The target is a NUDIX hydrolase from Chloroflexota, or possibly one domain of it: MSKRARREVWAAGGVVYRRVDGRIEVVLVARTDEGLWALPKGKPHAGESVEETALREVAEETGLDVAIDTMNGEARRIGSISYRYGGSPDGIPRVRKEVHHFLMHALGGDIAHHDAEHDLVGWYDIHEAAKRMTYSNERSIVERAGALIADGVAAP

The starting design is a minibinder of 87 residues: GYILGIDLDKLKPVDRRNVRRNARLLERLRRKAARARDPEKKRRLEAAAESIEIAIQDLADLAIDQDMNVPDAWDHLKELAEAYLRQ

Predicted starting complex, target first:
């Protein structure tokens, strides 16, 4: 155990892509009044796996029916973003947070049916998506997704 | 301007709003601790306030220094502060 209590939390989401006339498009979510363009993600429900959380949150936030891409029978994980904050000796435990991102494709659904967490959900050319994203750590996730897609990812 | 040693001019609008919002909750929590009659409750609220102050500073540093998307962490911190204000 660590010398001080730590609270570990996590979220999960992904990069949903499609191929359109030889180009790759990905889904971004936005709070346009805040200038925030980001990837869909959210917190687990009790008992959910990381993959189950990613699928549920992406479906809810985007309005799409999605599946995680697989390679060799394993879920295609793009990577994760981790950070720590807070904590004091006699106070609230330090938080360690990890956000897991999976490569996903759409099976159906309609982005017009996205939930209220974001006011805009859209398909963007992957290079334009990377430029539009508000934070560089998520931009890196999109760039990594692009590399995985370019390596001949087995889509359904 | 500065709040809790954080240069607000270096923050994106969403993070600046969250620093302001959470700093206001921290101030309320500190006033509640100052009014607390029970020494153990007072100590608990003061410890929570210290932890929340550190979290605000850490999240702001992540947003400034690493260009890190932390908006959901701001929301969790807000909920935590509100829970202490309700007890």
């Amino acid at each position: 155990m660590s010398k001080r209590a730590r609270r570990e939390v996590w979220a999960a989401g992904g990069v949903v892509y499609r191929r359109v006339d030889g180009r790759i498009e990905v889904v971004l979510v936005a709070r346009t009044d805040e200038g925030l363009w980001a990837l869909p993600k959210g917190k687990p429900h009790a008992g959910e796996s990381v993959e189950e959380t990613a699928l549920r949150e992406v479906a809810e936030e985007t309005g799409l029916d999605v599946a995680i891409d697989t390679m060799n029978g394993e879920a295609r994980r793009i990577g994760s973003i981790s950070y720590r904050y807070g904590g004091s000796p006699d106070g609230i435990p330090r938080v360690r947070k990890e956000v897991h991102h999976f490569l996903m494709h759409a099976l159906g659904g309609d982005i017009a049916h996205h939930d209220a967490e974001h006011d805009l959900v859209g398909w963007y050319d992957i290079h334009e998506a990377a430029k539009r994203m508000t934070y560089s750590n998520e931009r890196s996730i999109v760039e990594r997704a692009g590399a995985l897609i370019a390596d001949g990812v087995a889509a359904p | 301007g500065y709040i809790l040693g954080i240069d607000l001019d270096k923050l994106k609008p969403v993070d600046r709003r969250n620093v302001r919002r959470n700093a206001r909750l921290l101030e309320r929590l500190r006033r509640k601790a100052a009014r607390a009659r029970d020494p153990e409750k007072k100590r608990r609220l003061e410890a929570a306030a210290e932890s929340i102050e550190i979290a605000i500073q850490d999240l702001a540093d992540l947003a400034i220094d690493q260009d890190m998307n932390v908006p959901d962490a701001w929301d969790h911190l807000k909920e935590l502060a509100e829970a202490y204000l309700r007890q």

The site centres on a target strand bearing Tyr83 and Tyr85 and the following loop, which runs through Ile92. It also takes in the target's Tyr135 to Glu138, a patch around Glu34 and Leu36, and several basic side chains. The binder covers this surface with three helices and the loop between the second and third. All structures and binding effects here come from computation rather than experiment. Each candidate is made from the baseline, the best design so far, and compared with it.

Introduced into the binder, methionine 68 to isoleucine conserves the predicted affinity. This loop methionine lies against the target's Ile81, Tyr83 and Asn137. The shorter, branched isoleucine loses Ile81 but keeps the others, which appears to be enough. The starting design remains the baseline.

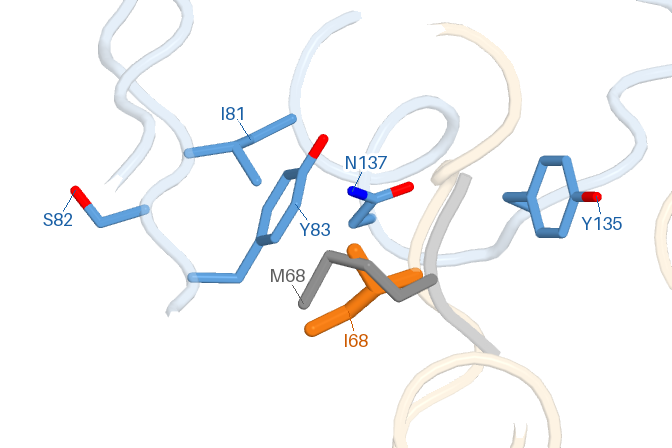
Methionine 68 (gray) to isoleucine (orange), with target residues including Ile81, Tyr83 and Asn137 in blue. The close-ups each come from a single predicted structure, whose polar contacts are dashed; only those that persist from model to model count as bonds in the text.

With aspartate 67 changed to asparagine, modelled binding drops. In the same loop, the aspartate rests against the target's Tyr135 and Ser136 and hydrogen-bonds to the serine's side chain and backbone. Asparagine keeps much of this, but bonds to that backbone only through its own main chain. The neutral amide may be a poorer acceptor than the carboxylate. Binder Ala48 also loses touch with target Ile92.

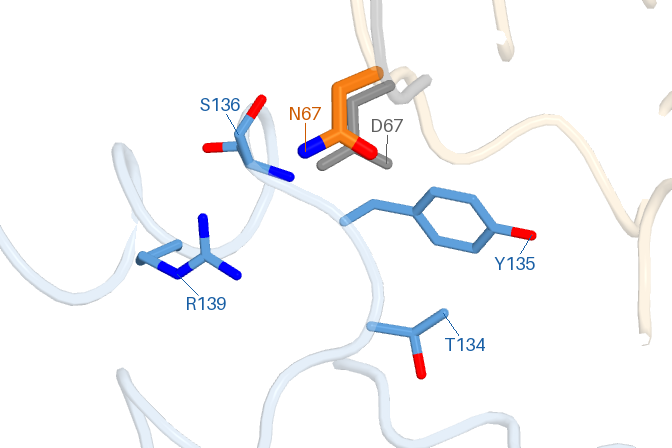
Aspartate 67 to asparagine, beside the target's Tyr135 and Ser136.

The candidate with histidine 76 changed to aspartate improves on the baseline's computed affinity. The histidine, in the third helix, only grazes the target's Lys43 and Tyr85, whereas aspartate forms salt bridges with Lys43 and Lys97. Matching these lysines with a negative charge probably explains the gain, and the substitution is carried forward.

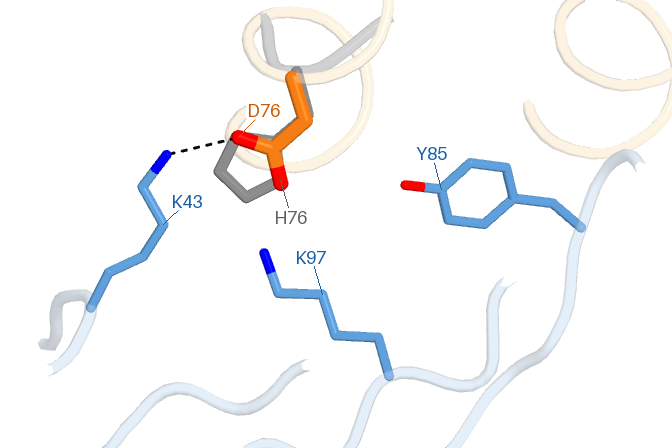
Histidine 76 to aspartate, with the target's Lys43, Tyr85 and Lys97.

Proline 71 to phenylalanine gives a candidate predicted to outperform this new baseline. At the start of the third helix, proline touches only the target's Leu36, while the phenyl ring also reaches Arg31 and Glu34. Either the wider contact or the removal of proline's backbone constraint could be responsible. The baseline now carries both Asp76 and Phe71.

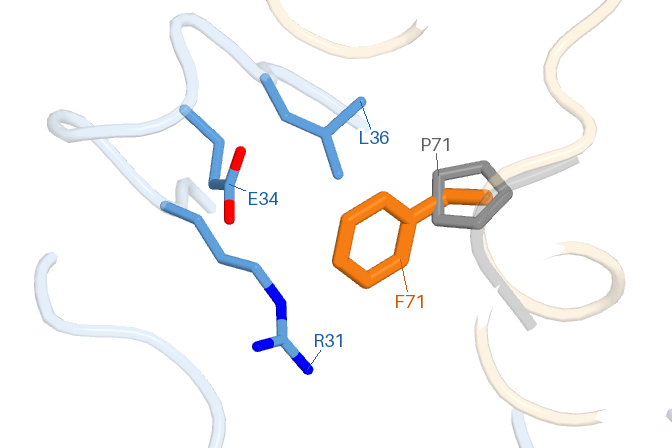
Proline 71 to phenylalanine, with the target's Arg31, Glu34 and Leu36.

Introducing aspartate 15 to leucine in the first helix compromises the predicted affinity. Aspartate hydrogen-bonds to the target's Tyr135, but leucine has no polar side-chain group and scarcely meets the tyrosine. Binder Met68 also loses target Ile81. New contacts elsewhere, including a salt bridge from binder Glu79 to target Lys43, apparently fail to compensate.

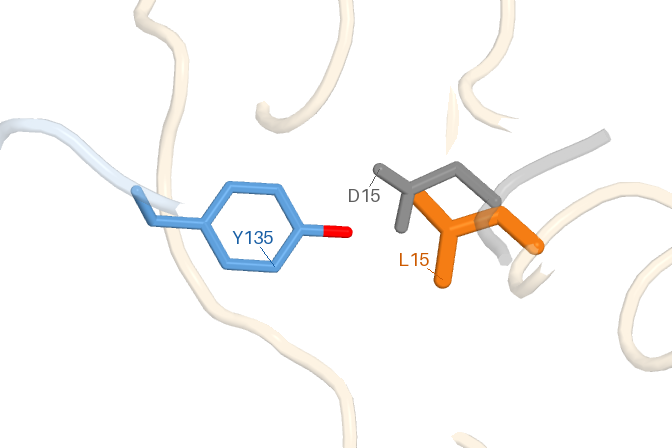
Aspartate 15 to leucine, beside the target's Tyr135.

When phenylalanine 71 becomes alanine, binding holds steady in the model. Alanine makes no lasting target contact, so the ring's packing against the target's Arg31, Glu34 and Leu36 seems dispensable. The earlier gain may owe more to losing proline, although a salt bridge gained between binder Glu79 and target Lys43 could mask a cost. Phe71 stays.

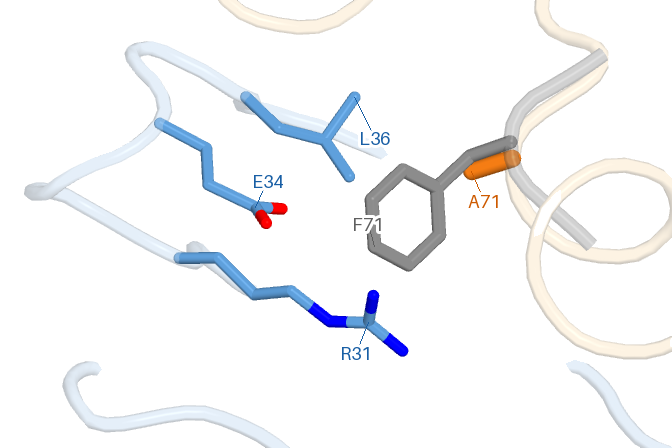
Phenylalanine 71 to alanine, with the target's Arg31, Glu34 and Leu36.

For alanine 73 to phenylalanine, computed affinity falls far below the baseline. This third-helix alanine sits against the target's Tyr83 and Tyr85. Phenylalanine keeps both and reaches Lys97, but the binder's Met68, Asn69 and Val70 lose contacts with target Ile81, Asn137 and Tyr83, respectively. The ring probably wedges a close-fitting region apart.

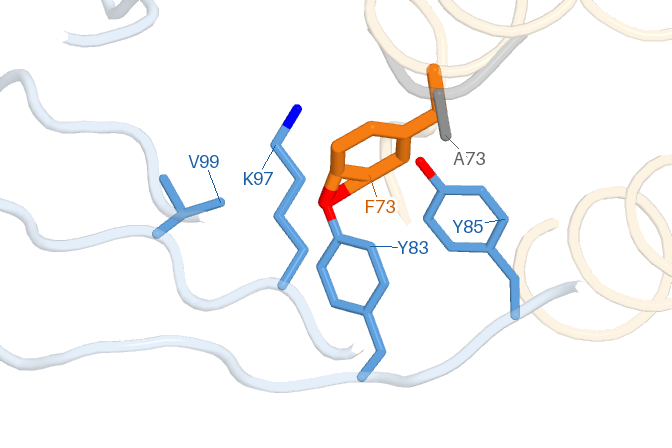
Alanine 73 to phenylalanine, among the target's Tyr83, Tyr85, Lys97 and Val99.

Serine 51 to asparagine, in the second helix, is predicted to match the baseline. Serine hydrogen-bonds to the target's Ser88 and the backbone of Ile92. Asparagine bonds to the backbone of Gly87 instead and still touches Ile92, although binder Leu80 and Tyr84 no longer do. The target loop seems to accept either arrangement, and serine is retained.

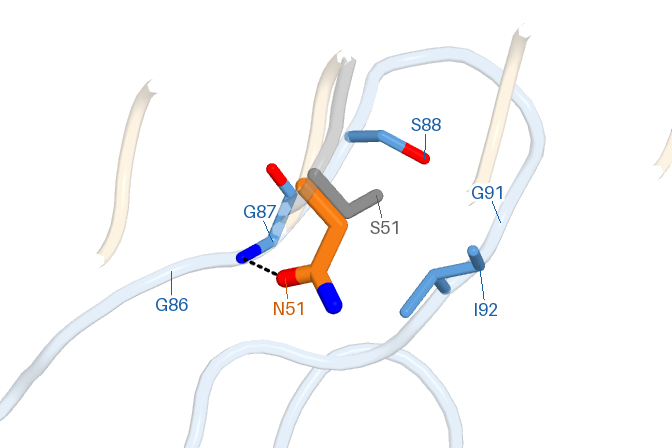
Serine 51 to asparagine, near the target's Gly87, Ser88 and Ile92.

Placed in the same helix, aspartate 58 to methionine severely weakens the predicted affinity. Aspartate lies against the target's Tyr85, hydrogen-bonds to the backbone of Gly86 and forms a salt bridge with Arg94. Methionine touches Tyr85 and Gly86 but makes neither polar interaction, suggesting that packing alone cannot replace the carboxylate.

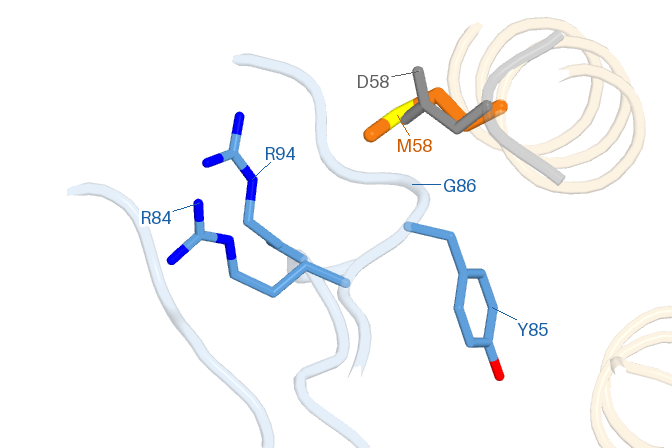
Aspartate 58 to methionine, with the target's Tyr85, Gly86 and Arg94.

On changing isoleucine 52 to threonine, modelled binding stays about level. The second-helix isoleucine meets the target's Ile92, while the smaller, more polar threonine finds no steady partner. Neighbouring binder Ser51 trades its hydrogen bonds for one to the backbone of target Gly87. The lost hydrophobic contact appears to matter little, and the baseline is unchanged.

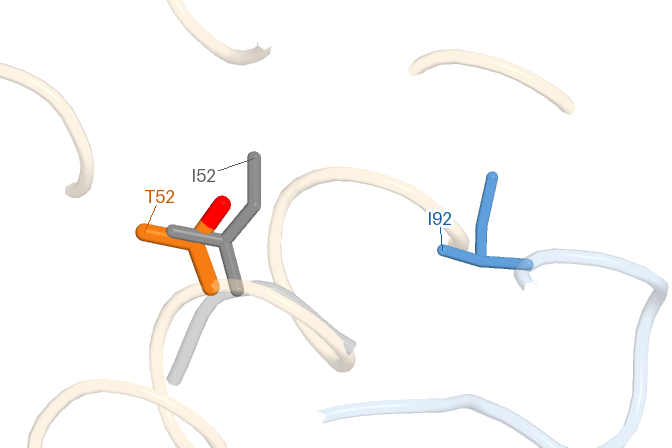
Isoleucine 52 to threonine, beside the target's Ile92.

The computed affinity of the aspartate 67 to isoleucine candidate declines relative to the baseline. The hydrogen bonds to the target's Ser136 disappear, and isoleucine merely brushes Tyr135, Ser136 and Asn137. Elsewhere, binder Lys12 leaves target Tyr135, and binder Arg17 approaches the like charge of target Arg31. A branched hydrocarbon seems ill suited to this polar spot.

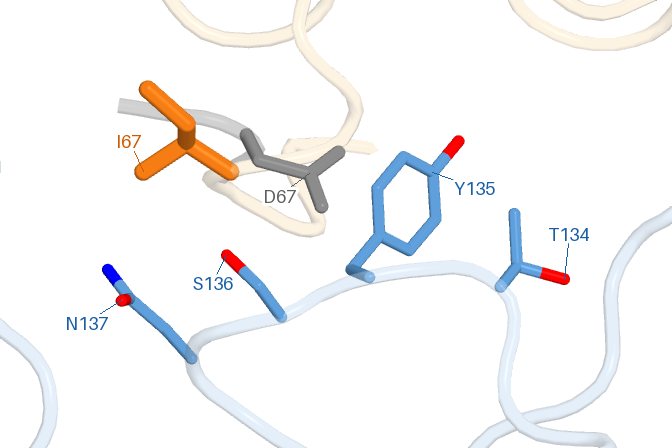
Aspartate 67 to isoleucine, with the target's Thr134 through Asn137.

Aspartate 67 to alanine is predicted to underperform the baseline. Alanine preserves the main-chain hydrogen bond with the target's Ser136, but loses the side-chain bonds and the packing against Tyr135 and Ser136. Because alanine adds no bulk and other contacts are unchanged, the aspartate side chain itself probably contributes.

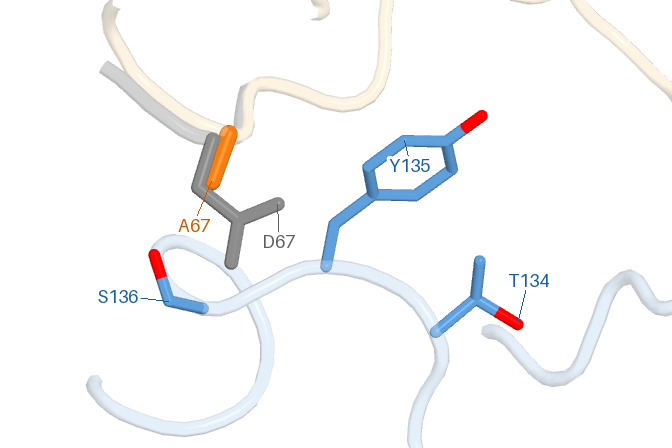
Aspartate 67 to alanine, with the target's Thr134, Tyr135 and Ser136.

Introduced into the second helix, glutamate 50 to leucine leaves the expected affinity about the same. Both side chains rest against the target's Ser88, so this contact appears not to need a charge. The baseline keeps glutamate.

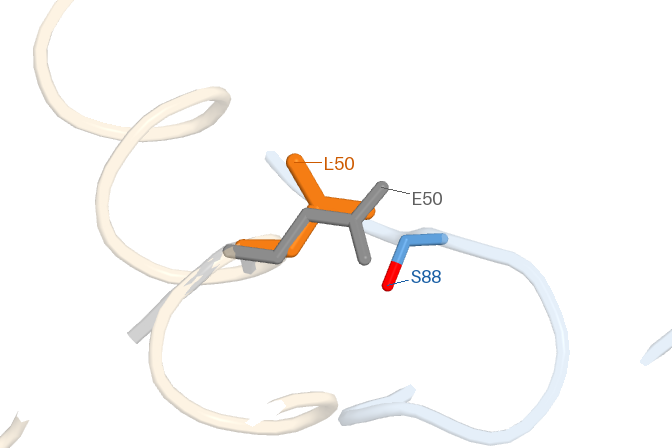
Glutamate 50 to leucine, beside the target's Ser88.

With aspartate 67 changed to lysine, binding drops in the model. The long, positive side chain only skims the target's Tyr135, Ser136 and Asn137, and the hydrogen bonds to Ser136 are gone. Lysine's amino group cannot accept such bonds, and a new main-chain bond between binder Val14 and target Glu34 does not seem to offset the loss.

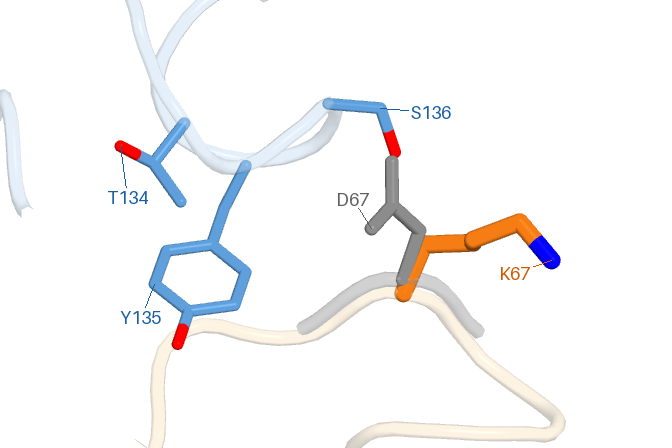
Aspartate 67 to lysine, with the target's Thr134, Tyr135 and Ser136.

The phenylalanine 71 to glutamine candidate is on par with the baseline in computed affinity. Glutamine gives up the target's Arg31 and Glu34, keeps Leu36 and hydrogen-bonds to Tyr135, while binder Glu79 again pairs with target Lys43. As with alanine, an aromatic ring looks unnecessary, but Phe71 remains in the baseline.

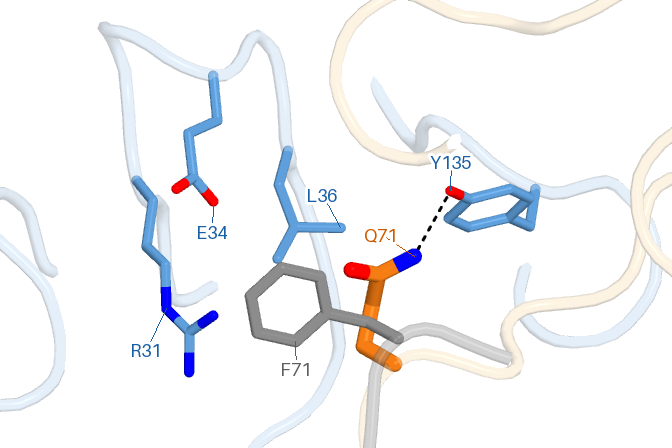
Phenylalanine 71 to glutamine, with the target's Arg31, Glu34, Leu36 and Tyr135.

Methionine 68 to tryptophan is predicted to fall far short of the baseline. Tryptophan keeps methionine's contacts with the target's Ile81, Tyr83 and Asn137 and adds Ser82, so the contacts alone do not explain the result. Since isoleucine is tolerated here, the large, rigid indole may be difficult to fit without strain.

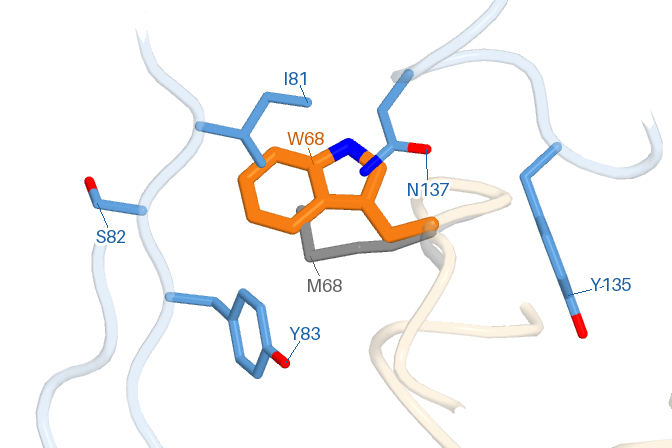
Methionine 68 to tryptophan, among the target's Ile81, Ser82, Tyr83 and Asn137.

The best design overall combines histidine 76 to aspartate with proline 71 to phenylalanine, and is predicted to bind far better than the starting design: GYILGIDLDKLKPVDRRNVRRNARLLERLRRKAARARDPEKKRRLEAAAESIEIAIQDLADLAIDQDMNVFDAWDDLKELAEAYLRQ

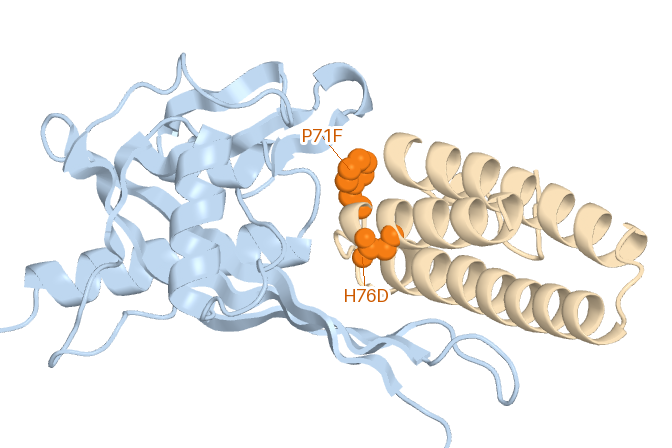
The final complex, with the target pale blue, the binder pale orange, and the binder's Phe71 and Asp76 side chains as orange spheres.

Against this target, the predictions favor well-placed carboxylates on the binder. Asp58 meets the target's Arg94 and Gly86 backbone, Asp76 pairs with its Lys43 and Lys97, Asp67 bonds to its Ser136, and Asp15 bonds to its Tyr135. Hydrophobic replacements at binder positions 15, 58 and 67 are disfavored, most strongly at 58, and at 67 even asparagine falls short.

Around the target's Tyr83 and Tyr85, the predictions favor a close nonpolar fit, with a small alanine at binder position 73 and a medium-sized methionine or isoleucine at 68. Large aromatic side chains are best avoided at both. At binder position 71, phenylalanine is preferred to proline, and alanine or glutamine serves about as well as phenylalanine. Binder positions 50, 51 and 52, facing the target loop through Ile92, each tolerate the substitution tried and appear to leave room for variation.